Interviewer: How does a nanobody hold a surface where greasy side chains lie among serines, a lysine and exposed backbone? That is the problem at this site on Sjogrens syndrome scleroderma autoantigen 1, from Thermoprotei.

The target sequence is MERGSSSELVKRMSELLKAGAAMLAETCPSCGSPLFKLRGGEIICPLHGKVFLVRSEEEASTASVISVLSKIEDLASVKMMELVKRLSSNNDPLDLEALAKWLEIVQRIQDIKKSLSQPSAAHAQKTERSKQEREKE

The starting nanobody is QVQLQESGGGLVQPGGSLRLSCAASGSTFSILMMGWYRQVPGKERELVATITNGDETFFADSARGRFTISRGNAKNTVYLQMNNLKPEDTAVYYCWSLYGYNNFRMTWGQGTQVTVSS

Predicted structure:
């Protein structure tokens, strides 16, 4: 009985095809399954959920970085909520400082993600970010 | 792994028919799906039809009602019957296969040209 992954994959692929999703020629970097484009334009692996399509090795590396940054944002949200709750009942300056640092981290993450998702290709994705930064220079 | 050999493409007039075949060899017992994609130059490959290892079939909207997909007696060969062909069906048709157990691989045939013109 065990090819749980392969049986589950075929089942989920069949469900997506029945729902009208487009099966792509691109594959999931984690498992190799064909990716599916949903009607809203989202691209998913049937086993691993949302996936960013990559067109080059630089875009593949970029997608990995964005994934890690998104996990950090999730952690930051949890930590900042804890700090807000503590600050609601006291005025510990160390908690306020920690909240400010988390906000700075989130801001830097947003800036990095914005520059990485600009339309420039692999070598040039940094260029779209740099253009925005160079206007301050 | 799995190797695929296609045949059956060619030139046909609008309204005509063609039958494509694809034979799989190698580690065929791990095949999960087989089918056909097509590619017009300058565009990405798109699914035409597929058949699962449980014999369930799916078609792109453009193929539905005109094409059928079936499996040969040994289950290692699939056929795409294309009827009422239209000029917009002109493309390179690739047999493809998805196989594996926990890590999956998609593999492709060499492609066969189908040209529909008067």
């Amino acid at each position: 009985m065990e090819r749980g992954s392969s049986s589950e994959l075929v089942k989920r692929m069949s469900e997506l095809l029945k729902a009208g999703a487009a099966m792509l020629a691109e594959t999931c970097p984690s498992c190799g399954s064909p990716l599916f484009k949903l009607r809203g334009g989202e691209i998913i692996c049937p086993l691993h959920g949302k996936v960013f399509l990559v067109r080059s090795e630089e875009e593949a590396s970029t997608a990995s970085v964005i994934s890690v940054l998104s996990k950090i944002e999730d952690l930051a949200s949890v930590k900042m909520m804890e700090l807000v709750k503590r600050l609601s009942s006291n005025n510990d300056p160390l908690d306020l400082e920690a909240l400010a640092k988390w906000l700075e981290i989130v801001q830097r993450i947003q800036d990095i993600k914005k520059s990485l998702s600009q339309p420039s290709a692999a070598h040039a994705q940094k260029t779209e970010r740099s253009k925005q930064e160079r206007e301050k220079e | 792994q799995v190797q695929l050999q296609e045949s059956g493409g060619g030139l046909v007039q609008p309204g005509g028919s063609l039958r494509l075949s694809c034979a799989a060899s190698g580690s065929t017992f791990s095949i999960l799906m087989m089918g056909w994609y097509r590619q017009v130059p300058g565009k990405e490959r798109e699914l035409v039809a597929t058949i699962t290892n449980g014999d369930e079939t799916f078609f792109a909207d453009s193929a539905r009602g005109r094409f059928t997909i079936s499996r040969g007696n040994a289950k290692n060969t699939v056929y795409l019957q294309m009827n009422n062909l239209k000029p917009e069906d002109t493309a390179v048709y690739y047999c493809w296969s998805l196989y594996g157990y926990n890590n999956f691989r998609m593999t492709w045939g060499q492609g066969t040209q189908v040209t529909v013109s008067s």

Designer: The site combines a helical stretch, including target L9, V10, M13, L17 and K18, with loop residues such as M23, C31 and P34. A binder has to cover the nonpolar parts without stranding polar groups. All the structures and mutation effects here are computed, not measured. Numbering is sequential along each chain, with no antibody scheme.

Interviewer: Should the binder mutation F104L bind worse than the starting design?

Designer: Yes, it is predicted to bind worse, so F104 stays. This CDR3 ring touches target S5, S6, L9, C31, G32 and L47. Leucine keeps L9, G32 and a backbone hydrogen bond to C31, and adds S33, but loses the rest as the pose shifts. It is probably too small to bridge helix and loop as fully.

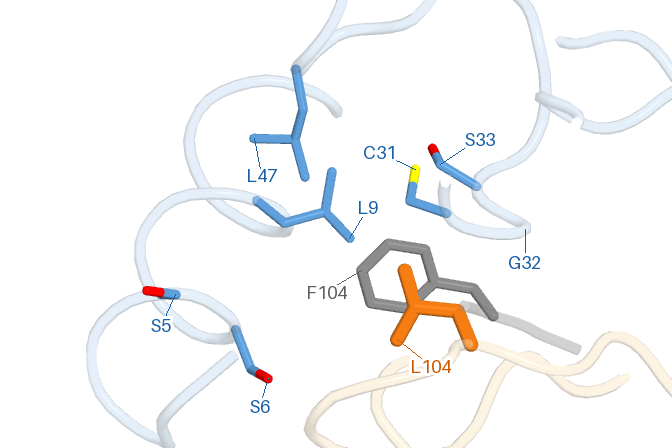
F104L beside target S5, S6, L9, C31, G32, S33 and L47, with the old side chain gray, the new one orange and target residues blue. These views use one predicted model apiece and draw its polar contacts as dashes; the description keeps to bonds found in a majority of the models.

Interviewer: Does binding survive F29D intact?

Designer: Yes, predicted binding is essentially unchanged. Neither residue at this CDR1 position makes lasting contact with the target, which may be why so drastic a swap passes. Binder Y37 gains a hydrogen bond to the backbone of target M23, without evident benefit. The working design keeps F29.

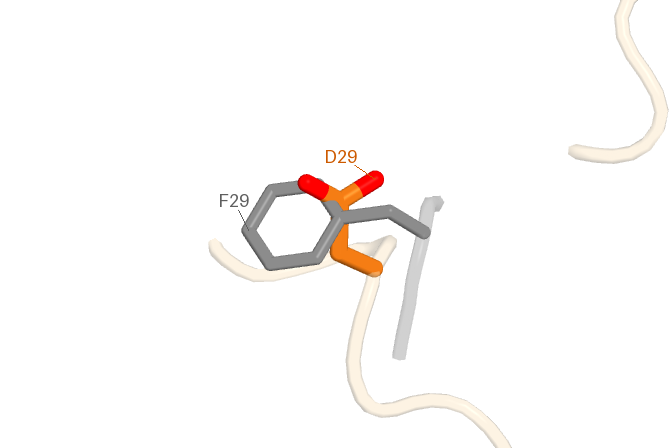
F29D, with no target residue near enough to draw.

Interviewer: Is the N102Y design a better binder than the working design?

Designer: No, they are predicted to be on par, so N102 remains. In CDR3, the asparagine hydrogen-bonds to target S5, whereas tyrosine lies against target E73 and V106, far along the sequence. Binder N103 also gains a hydrogen bond to target S70. The loop seems to trade one set of contacts for another of similar worth.

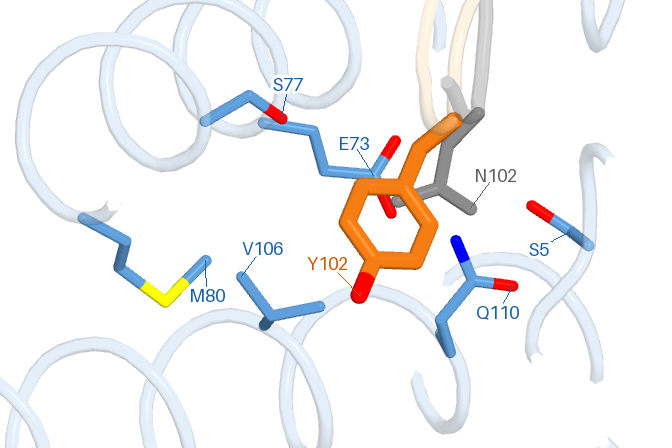
N102Y near target S5, E73, S77, M80, V106 and Q110, with the old binder laid onto the new pose.

Interviewer: Verdict on L32F?

Designer: Strongly detrimental in the prediction, and it is dropped. Binder L32, in CDR1, rests against target S6 and V10. With phenylalanine there is no reliable placement of the binder, so I cannot describe new contacts. The ring may be too bulky for the space beside the helix.

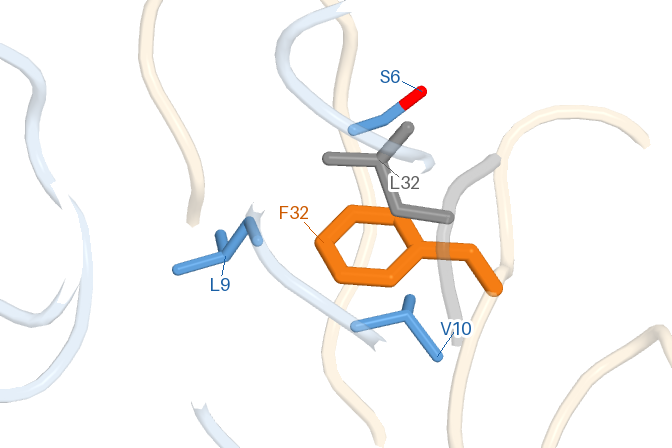
L32F with target S6, L9 and V10.

Interviewer: Does L32N compromise binding relative to the working design?

Designer: No, it is expected to match it. Asparagine keeps the contact with target V10 and gives up S6, while binder Y101 and N102 form new hydrogen bonds to the backbone of target S5. Asparagine is polar but roughly leucine's size, so fit may matter more here than greasiness. With no gain, L32 stays.

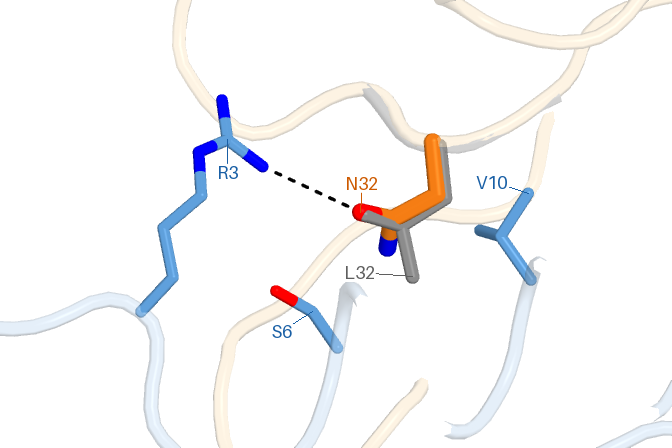
L32N near target R3, S6 and V10, with the old binder laid onto the new pose.

Interviewer: Next door is M33F. Should that design bind worse?

Designer: No, it is predicted to bind better, and it becomes the working design. The CDR1 methionine touches target M13. Phenylalanine reaches both M13 and V10, although binder T52 loses its own contact with V10. A broad, rigid ring plausibly covers this nonpolar face of the helix better than a flexible chain does.

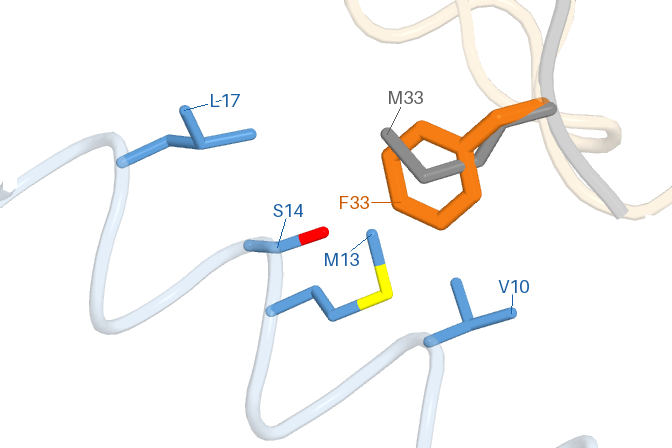
M33F with target V10, M13, S14 and L17.

Interviewer: Does binding come through Y101S intact?

Designer: Yes, intact in the prediction. This CDR3 residue makes a backbone-to-backbone hydrogen bond with target S6, and serine makes the same one. Such a bond needs no particular side chain, which probably explains why the ring is dispensable. Serine brings no advantage, so Y101 is kept.

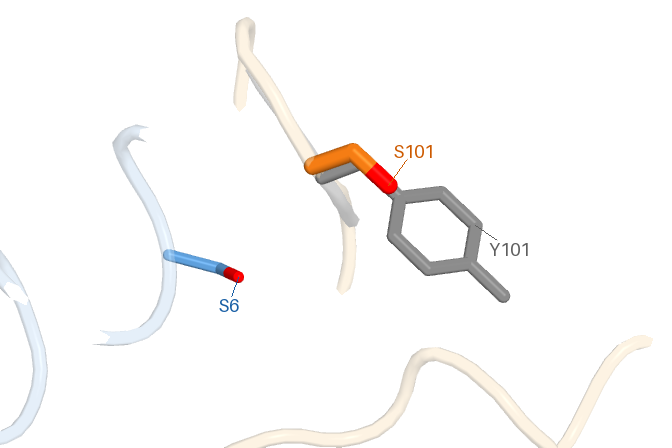
Y101S with target S6.

Interviewer: Does N53D make a better binder?

Designer: No, the two are computed to be level. In CDR2, asparagine and aspartate alike only graze target V10. The shape hardly changes, and the new charge has no apparent partner on the target. The working design retains N53.

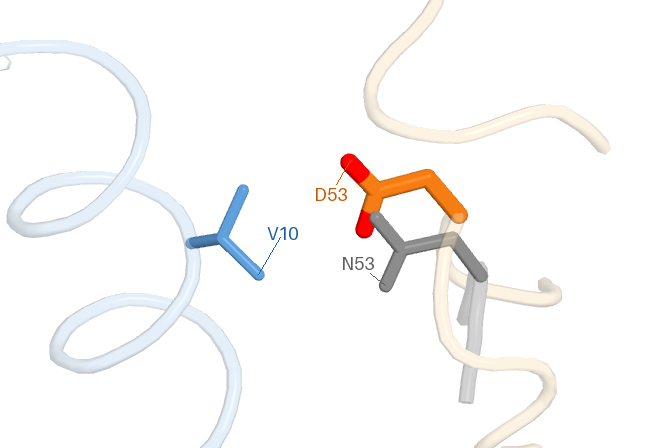
N53D with target V10.

Interviewer: What is the verdict on F58I?

Designer: Beneficial, by prediction, so I58 joins F33 in the working design. Both side chains at this CDR2 position meet target S14, L17 and K18, so the local contacts do not explain the gain.

Elsewhere, binder T52 regains target V10, W96 reaches M13 and M106 reaches M23. Meanwhile binder L47 loses target M23, F104 loses G32 and M106 loses T27. The smaller, branched side chain may let the binder settle differently against the helix.

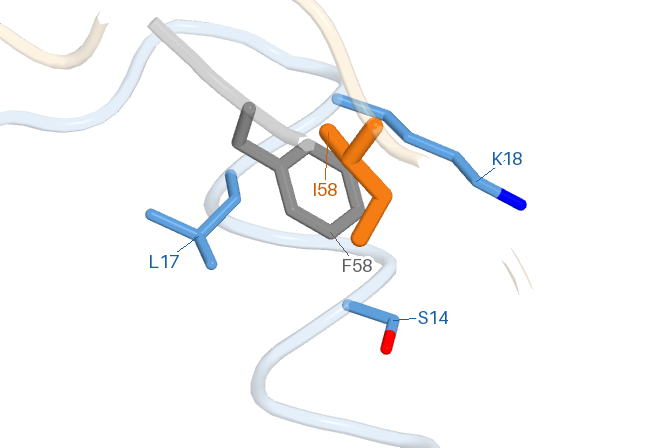
F58I with target S14, L17 and K18.

Interviewer: With I58 in place, does going back through F33M compromise binding?

Designer: Yes, predicted binding suffers, so F33 stays. Methionine now touches target V10 and M13, just as the ring does. However, binder W96 loses target M13 and W108 loses M23, while E56 gains packing against K18. Simply reaching V10 therefore cannot be the whole advantage of phenylalanine. Its shape may also help seat the surrounding nonpolar residues.

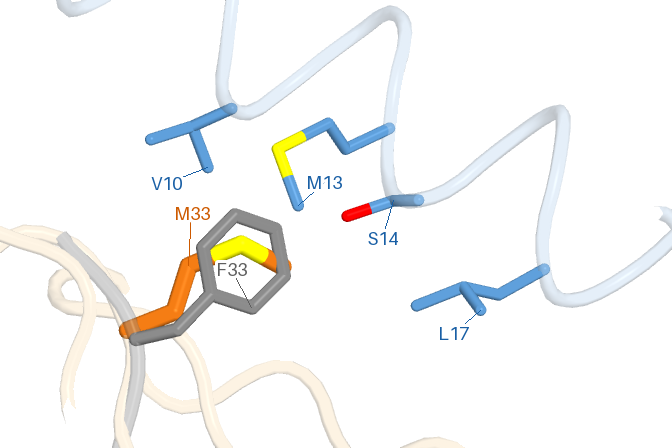
F33M near target V10, M13, S14 and L17, with the old binder laid onto the new pose.

Interviewer: Should L32A bind worse than the working design?

Designer: Yes, it is predicted to be far worse, and it is discarded. Leucine lies against target S6 and V10, while the alanine design has no dependable bound arrangement to inspect. Taken with the earlier phenylalanine and asparagine designs, this suggests a size window. Alanine may leave a gap and a ring may crowd the helix, while medium side chains fit.

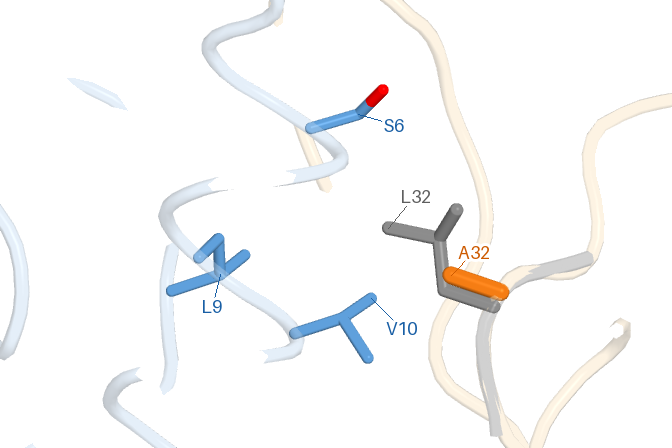
L32A near target S6, L9 and V10, with the variant laid onto the earlier design's pose.

Interviewer: Does binding survive L98E?

Designer: No, it weakens sharply in the prediction, so L98 remains. This CDR3 leucine sits against target M13 and P34, both nonpolar. The glutamate design yields no trustworthy pose. The likely reason is the cost of taking a carboxylate out of water and placing it where nothing balances its charge.

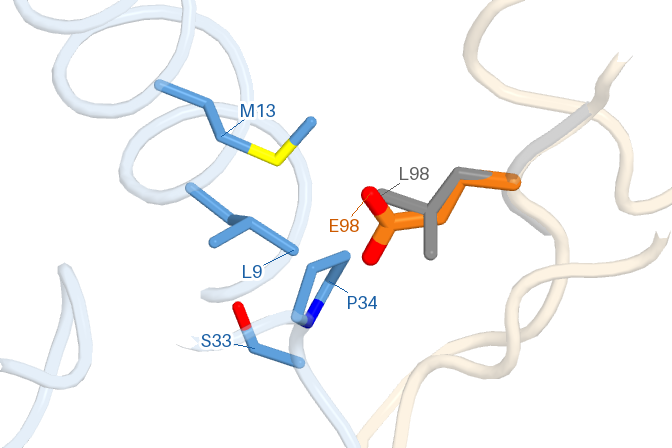
L98E near target L9, M13, S33 and P34, with the variant laid onto the earlier design's pose.

Interviewer: At the same position, is L98I a better binder than the working design?

Designer: No, they are expected to bind about equally. Isoleucine preserves the contacts with target M13 and P34, and binder F33 additionally reaches target L17. This spot appears to accept different branching when the side chain keeps its size and nonpolar character. Leucine is carried forward.

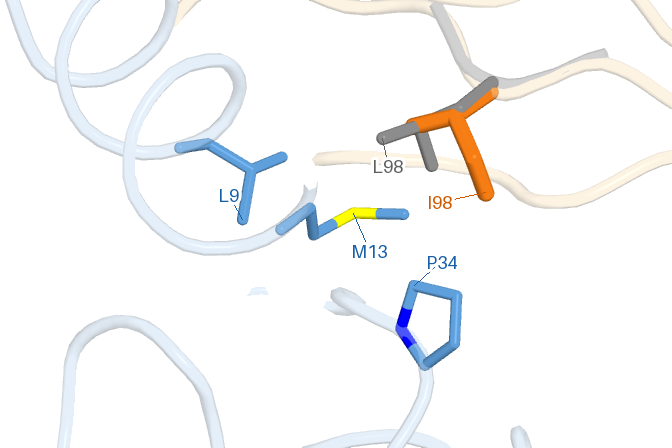
L98I near target L9, M13 and P34, with the old binder laid onto the new pose.

Interviewer: And the verdict on R105N?

Designer: Neutral in the prediction, and R105 stays. The CDR3 arginine only brushes target G32, and asparagine has no consistent contact at all. Despite following F104 in the chain, this side chain seems to contribute little to the interface.

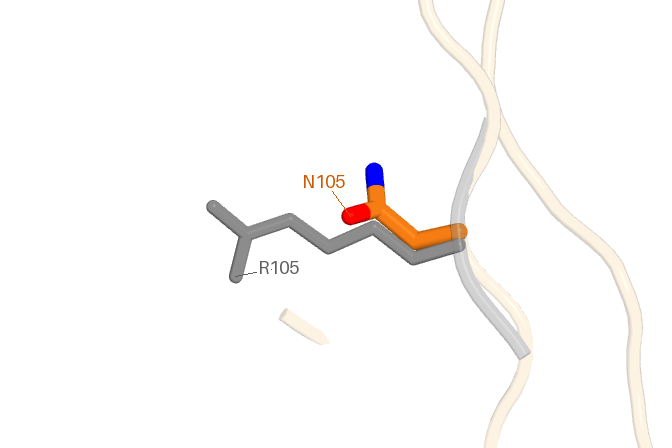
R105N, with no target residue within drawing range.

Interviewer: Does Y101W compromise binding?

Designer: No, predicted binding matches the working design, which keeps Y101. Tyrosine here skims target S5 and S6, and tryptophan skims S6 and S77. Binder R105 gains a salt bridge to target D74, without a net benefit. Since serine is also tolerated, side-chain size appears to matter little at this position.

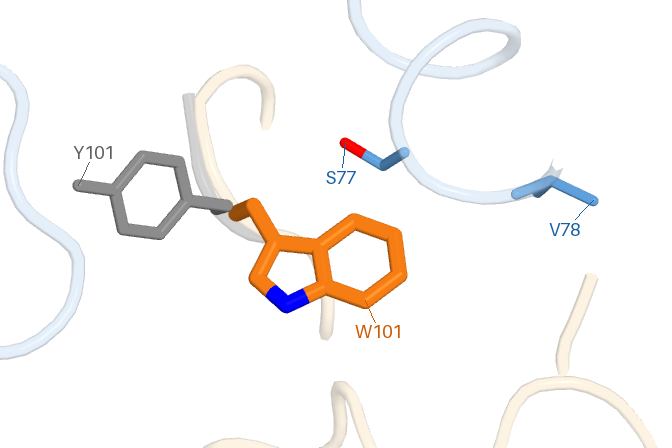
Y101W near target S77 and V78, with the old binder laid onto the new pose.

Interviewer: Which design comes out best overall?

Designer: The one carrying M33F and F58I. It is predicted to bind far better than the starting nanobody, though the modelled interface is only moderately confident.

Its sequence is QVQLQESGGGLVQPGGSLRLSCAASGSTFSILFMGWYRQVPGKERELVATITNGDETIFADSARGRFTISRGNAKNTVYLQMNNLKPEDTAVYYCWSLYGYNNFRMTWGQGTQVTVSS

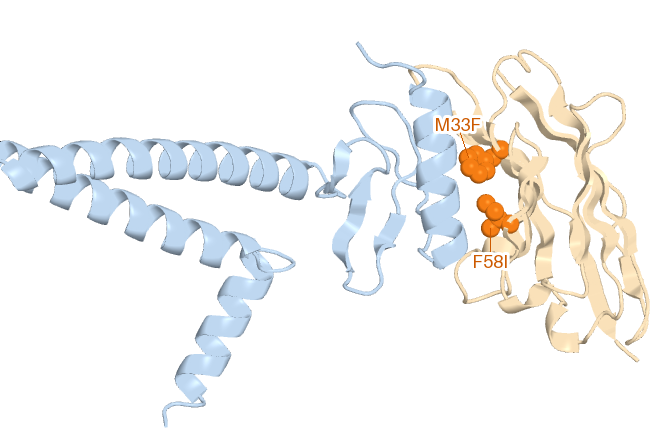
The whole final complex, with the target pale blue, the binder pale orange and the side chains that differ from the start as orange spheres.

Interviewer: So what does this target want from a binder?

Designer: The predictions favor well-fitted, mostly nonpolar cover across the helix and neighboring loops. At binder position 33 they prefer phenylalanine to methionine over target V10 and M13. At 58 they prefer isoleucine to phenylalanine against S14, L17 and K18, so larger is not always better. Position 32 suits a medium side chain, leucine or asparagine, beside V10. Position 98 takes leucine or isoleucine against M13 and P34, and 104 favors phenylalanine over leucine where L9 meets the C31 loop.

Binder Y37, W96, M106 and W108 surround target M23, and binder E56 forms a salt bridge with K18, though no mutation tests their importance. The changes at binder positions 29, 53, 101, 102 and 105 make little predicted difference, even when new polar contacts appear. The predictions argue against alanine or phenylalanine at 32 and glutamate at 98 most strongly, and against giving up the rings at 33 and 104.